User: The target is a nucleotidyltransferase from Bacillaceae, possibly one domain of it.

Target sequence: MKNNSVQQPNLASSDRNDILAYLKHIIKDELKENACNVYLFGSWARNEEKRTSDIDIAIDSKNILSEKCWVEISERIEESYLPYRVDIINLSNTSEAIKEKVMKEGILWKD

Starting nanobody, numbered sequentially along the chain: QVQLQESGGGLVQPGGSLRLSCAASGRIFNVISMSWFRQAPGKEREFVAVADVKLDYTFYADSVQGRFTVSRDDAKNTVYLQMNSLKPEDTAVYYCAIRIRLGRGSYEDYWGQGTQVTVSS

Folding the sequences together gives this model.
Amino acid sequence: MKNNSVQQPNLASSDRNDILAYLKHIIKDELKENACNVYLFGSWARNEEKRTSDIDIAIDSKNILSEKCWVEISERIEESYLPYRVDIINLSNTSEAIKEKVMKEGILWKD
Amino acid sequence: QVQLQESGGGLVQPGGSLRLSCAASGRIFNVISMSWFRQAPGKEREFVAVADVKLDYTFYADSVQGRFTVSRDDAKNTVYLQMNSLKPEDTAVYYCAIRIRLGRGSYEDYWGQGTQVTVSS
Repeated sequence: MKNNSVQQPNLASSDRNDILAYLKHIIKDELKENACNVYLFGSWARNEEKRTSDIDIAIDSKNILSEKCWVEISERIEESYLPYRVDIINLSNTSEAIKEKVMKEGILWKD
Repeated sequence: QVQLQESGGGLVQPGGSLRLSCAASGRIFNVISMSWFRQAPGKEREFVAVADVKLDYTFYADSVQGRFTVSRDDAKNTVYLQMNSLKPEDTAVYYCAIRIRLGRGSYEDYWGQGTQVTVSS
């Protein structure tokens, strides 16, 4: 029973809103002491995501976030049961095309 | 390094309740989460519930939302699953798991042997 029954955990059977709420909680907890805006954008923001779609997150920080901070966010997501790749960008250090996309469709998660 | 022991499974009528327990022993440090999964005959193991330790946050599969509650007793290194309003579709072997941080995004999962829950009239 034991070794044939073991399987990798995942949250794929969960509602999209519950997936996003969990991710939001992870990110807000890591950034709770930082003055920054956090946005969901891309296909998940437009309700057009497919099973293979990355979850796209933009962070716009008034102060430069430390390398430790960026690493901690990534590690927290990797440790979770989230079955999706999460792409996190620094909004102040990205293309104008991406900045416009976030302005057009971004959903504010933290301010 | 970590051993998990589930208990509390059994036979119950539709609409009934059961409470599963999972006690962790061994070197219990840097716990990320404690969780429940289940596997029905002929089906893949599926997620049921998780208690995220750092966030003190609980998360459930849609199929059990509102009926199941996960909780923890940190002093006993034990996670519980309270199952209410049980349906025949909940019949499965229930497994607990603990996720331990190893560092730098690395982790290790430990699984219990499972406990049978059967919902039948």

All structures and outcomes here are computed, and none comes from a binding measurement.

What does F59W in the nanobody's CDR2 do?

Model: Computed binding goes down. F59 lies against target L11, S14, D18, I19 and Y22, whereas tryptophan keeps only L11, D18 and Y22. Binder K54 also loses its salt bridge to target E30, suggesting that the larger ring shifts CDR2. The starting design remains the parent sequence.

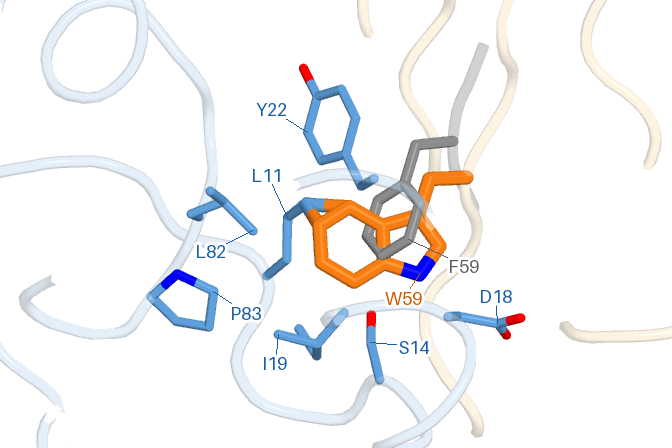
F59W near target L11, D18 and Y22, with the old side chain gray, the new one orange and target residues blue. In every panel, a dashed line is a polar contact in that particular model; the text follows the consensus of the predictions, so the two can differ.

User: What about R99A in CDR3?

Model: It is predicted to be strongly deleterious and is dropped. R99 hydrogen bonds to the backbone of target E79 and S80 and rests against Y81. A methyl group has neither that reach nor any hydrogen bond donor, which may be why no reliable complex emerges.

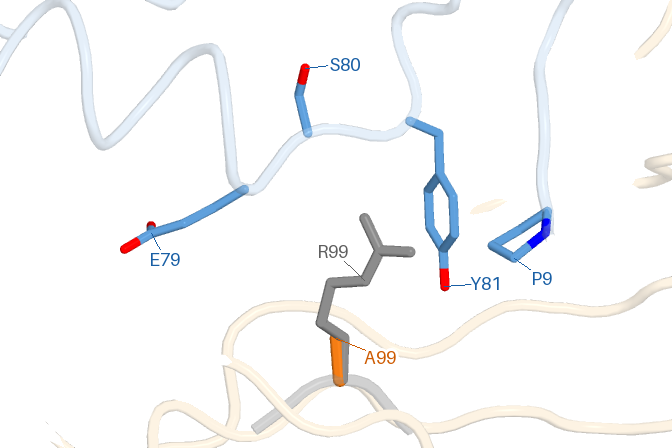
R99A laid onto the parent's pose, near target E79, S80 and Y81.

User: And R99L?

Model: This is also a much poorer predicted binder, with no dependable placement, so R99 stays. Leucine offers nonpolar surface for target Y81 but cannot replace arginine's hydrogen bonds. Hydrophobic bulk alone seems insufficient here.

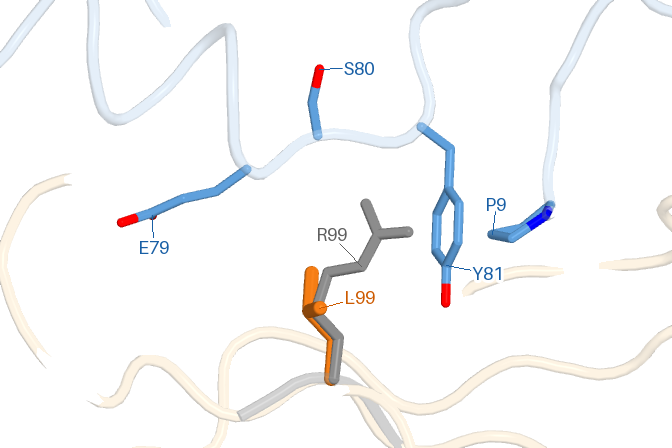
R99L laid onto the parent's pose, near target E79, S80 and Y81.

User: How does S33I in CDR1 fare?

Model: Computed binding goes up, and this candidate becomes the parent sequence. Serine only grazes target Y81, while isoleucine packs against both S80 and Y81, probably filling spare room beside that loop. Binder D109 and W111 also pick up contacts with target P9 and Q7, respectively, although those with S14 and D15 fall away.

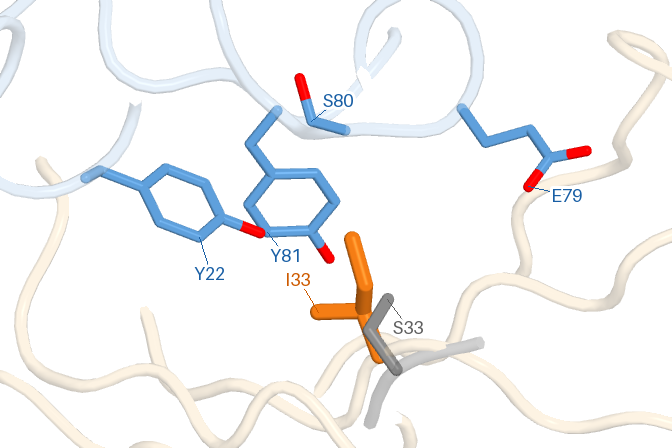
S33I beside target S80 and Y81.

User: What happens with Y57F in CDR2?

Model: The mutation is predicted to be neutral and is not kept. Either ring sits against Y22 and H25 on a target helix, so the hydroxyl appears to contribute little.

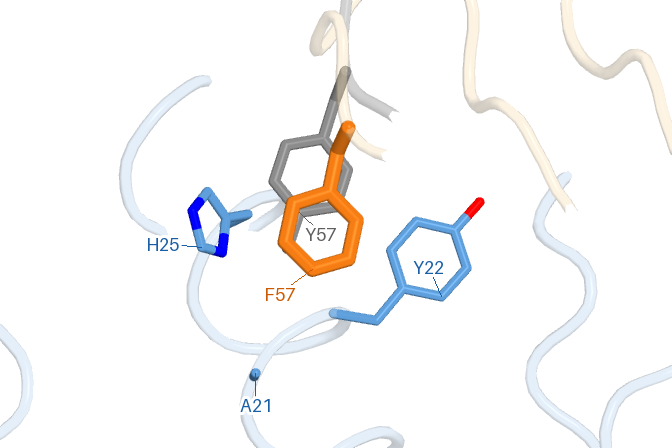
Y57F beside target Y22 and H25.

User: What about I32R+G103R+G105E, in CDR1 and CDR3?

Model: The candidate is a poorer predicted binder, leaving the parent sequence unchanged. R32 keeps isoleucine's packing on target E79 and adds salt bridges to E72 and E79. R103 finds no steady partner. Position 105 moves its backbone hydrogen bond from target E79 to E75, bringing two acidic side chains close together. Binder S35 also loses its hydrogen bond and packing with target Y81. The repulsion and lost contacts may outweigh the salt bridges, but no single mutation can be blamed.

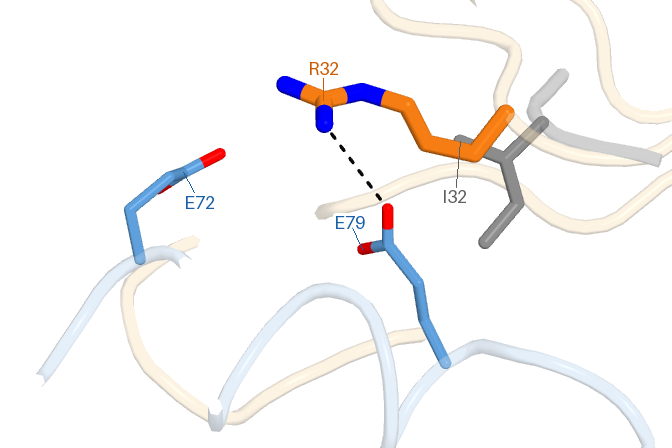
I32R beside target E72 and E79.

User: And I33L+D52E+R101K, one in each CDR?

Model: Together they are predicted to be beneficial, and all three enter the parent sequence. L33 preserves the packing on target S80 and Y81, and K101 preserves the salt bridges to E75 and E79. Position 52 changes most: aspartate hydrogen bonds to target Y22, while the longer glutamate forms a salt bridge with R76. Binder K54 also stops crowding that like-charged arginine. Better charge matching is a plausible explanation, though the mutations are not tested separately.

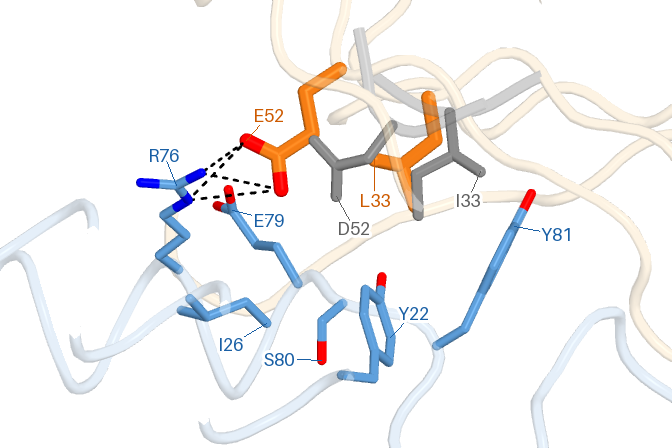
I33L and D52E near target Y22, R76, S80 and Y81.

User: What does I32G+Y57D+F59L do across CDR1 and CDR2?

Model: Computed binding falls sharply, and the candidate is discarded. In the parent sequence, I32 touches target E79, Y57 touches H25 and D29, and F59 covers A21, Y22 and H25. The candidate has no trustworthy pose, so explanations are tentative. It removes a side chain and two aromatic rings at once, and could put an aspartate next to the target's acidic D29.

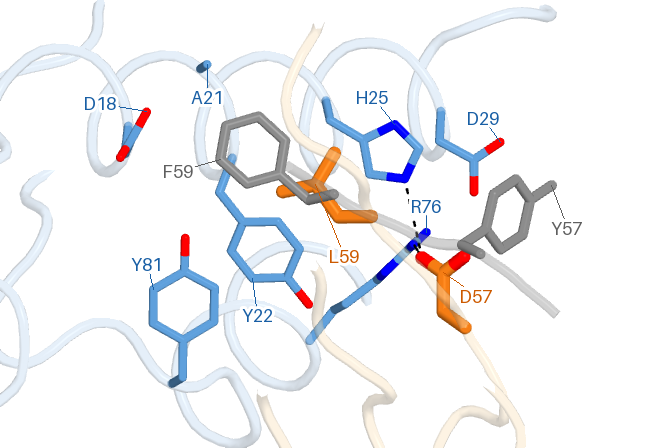
Y57D and F59L near target A21, Y22, H25 and D29.

User: How about E52Q+G103D+D109F, in CDR2 and CDR3?

Model: This combination is predicted to be strongly deleterious and is not carried forward. Q52 has a hydrogen bond to target R76 in place of the salt bridge. Position 103 has no lasting contact before or after, and F109 adds target Q8 to the existing contact with P9. Binder E44 loses a hydrogen bond to target S13, and binder F47 leaves target Y81. Losing the charge pair may matter, but these contacts do not clearly explain so large a drop.

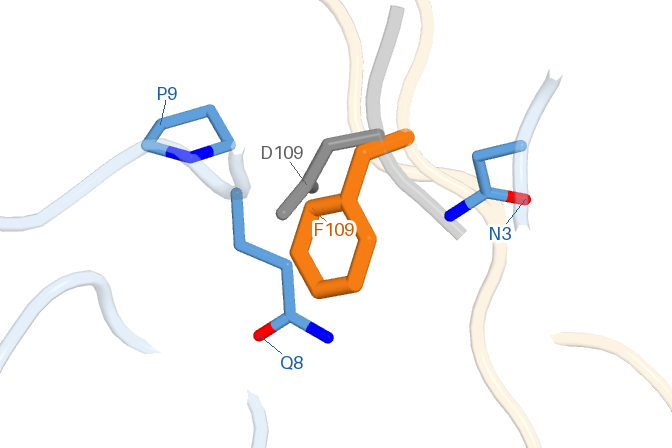
D109F beside target Q8 and P9.

User: What is the effect of Y107N in CDR3?

Model: Computed binding stays about level, so Y107 is retained. Tyrosine and asparagine both just brush target E78 and E79, suggesting that the ring does little at this edge of the interface.

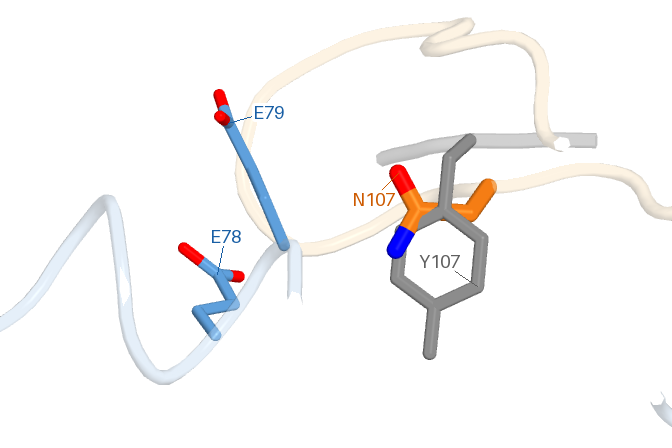
Y107N near target E78 and E79.

User: And R99Q in CDR3?

Model: The result is a far poorer predicted binder, again without a credible pose, and it is rejected. Glutamine can donate hydrogen bonds, but it is shorter than arginine and uncharged. Engaging the backbone of target E79 and S80 while lying against Y81 appears to need more than polarity.

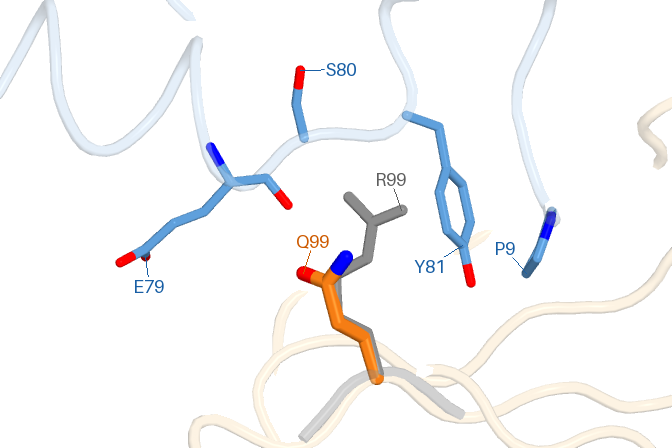
R99Q laid onto the parent's pose, near target E79, S80 and Y81.

User: What about L55H in CDR2?

Model: It gives a better predicted binder, which becomes the parent sequence. Leucine simply leans on target R76. Histidine keeps that packing and adds hydrogen bonds to both E30 and R76, while binder E52 gains contact with target Y22. A ring able to donate and accept hydrogen bonds seems well suited to this spot between an acidic and a basic residue.

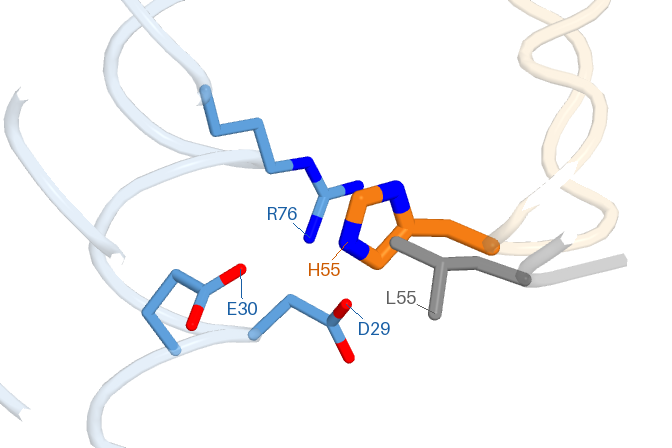
L55H beside target E30 and R76.

User: How does L33R+Y57M+F59R, in CDR1 and CDR2, compare?

Model: Computed binding goes down steeply, and none of the three is kept. In the parent sequence, L33 packs against target S80 and Y81, Y57 against Y22 and H25, and F59 against D18, A21 and Y22. The candidate cannot be placed with confidence. Putting charges at two packing positions and removing both rings probably spoils the fit, though their separate effects are unknown.

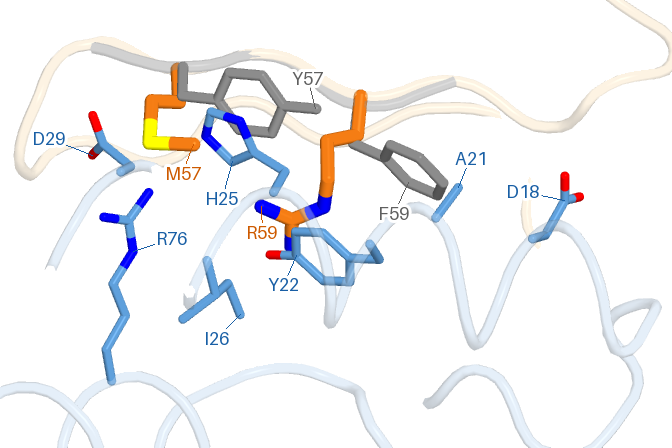
F59R and Y57M laid onto the parent's pose, near target D18, A21, Y22 and H25.

User: What does Y107K in CDR3 do?

Model: It is predicted to be neutral, and the parent sequence stands. Tyrosine skims target Q8, E78 and E79, while lysine hydrogen bonds to the backbone of E78. At this apparently peripheral position, the new bond may do little more than replace one with water.

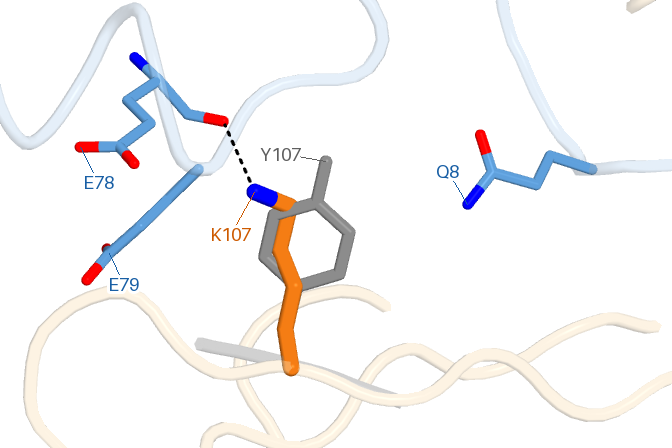
Y107K near target Q8, E78 and E79.

User: And I32Q+V50L+R99H, across the three CDRs?

Model: The set is predicted to be highly deleterious and is left behind. Q32 has only a glancing contact with target E79, where isoleucine packs. L50, like valine, touches target Y81. H99 also stays against Y81 but loses the hydrogen bonds to the backbone of E79 and S80, and binder H55 loses its bond to target E30. Given the single substitutions at 99, losing the arginine is the likeliest cause, although the other two may contribute.

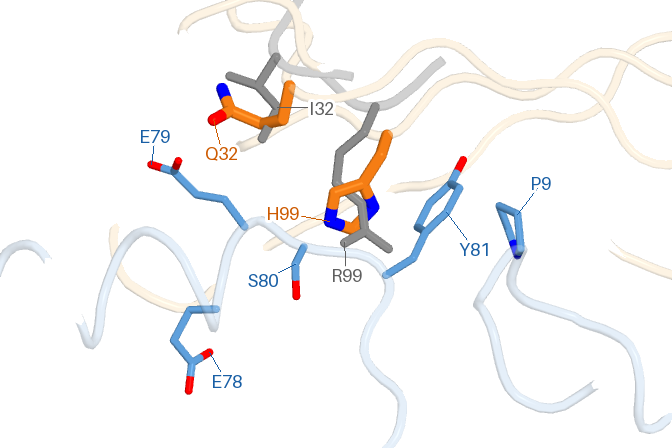
R99H and I32Q near target E79, S80 and Y81.

User: What about G105S in CDR3?

Model: Computed binding is essentially unchanged, so glycine stays. Serine turns a faint contact with target E78 into a hydrogen bond, but as at binder position 107, bonding to E78 brings no evident predicted gain.

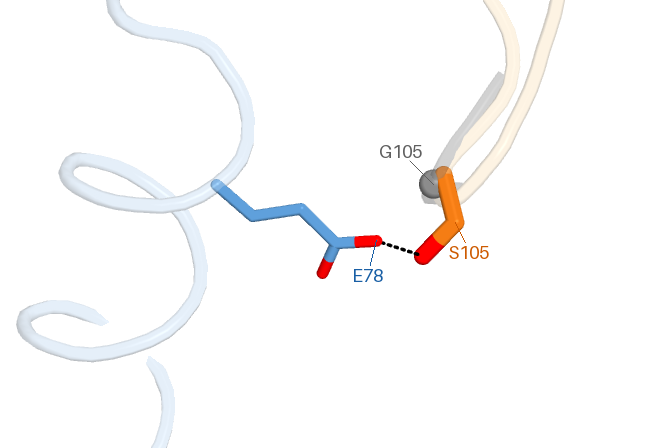
G105S beside target E78.

User: Which design comes out best, and what does this target want from a binder?

Model: The best carries S33L+D52E+L55H+R101K relative to the start. It is a much better predicted binder, and its interface is modelled with confidence.

Final sequence: QVQLQESGGGLVQPGGSLRLSCAASGRIFNVILMSWFRQAPGKEREFVAVAEVKHDYTFYADSVQGRFTVSRDDAKNTVYLQMNSLKPEDTAVYYCAIRIKLGRGSYEDYWGQGTQVTVSS

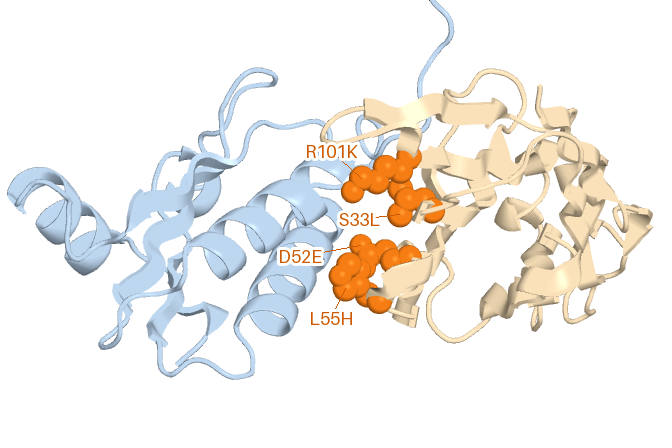
The whole final complex, with the target pale blue, the binder pale orange and side chains that differ from the start as orange spheres.

The predictions favor a firm hold on target E79, S80 and Y81. Binder position 99 needs arginine, which bonds to the backbone there, since every replacement tried fares badly. Isoleucine or leucine suits binder position 33, helping S35, F37 and V50 surround target Y81, while binder I32 and a positive side chain at 101 meet target E79.

In CDR2, they favor histidine at 55 to link target E30 and R76, and probably glutamate at 52 to pair with R76, though that evidence comes only from combinations. Aromatic rings suit the helix around target Y22 and H25: tyrosine or phenylalanine at binder position 57, and phenylalanine at 59.

The predictions argue against replacing R99, enlarging F59 to tryptophan, or making combined changes that strip away both CDR2 rings. They also suggest caution with acidic side chains near target E75 or D29. Extra hydrogen bonds from binder positions 105 and 107 to target E78 are tolerated but bring no predicted benefit.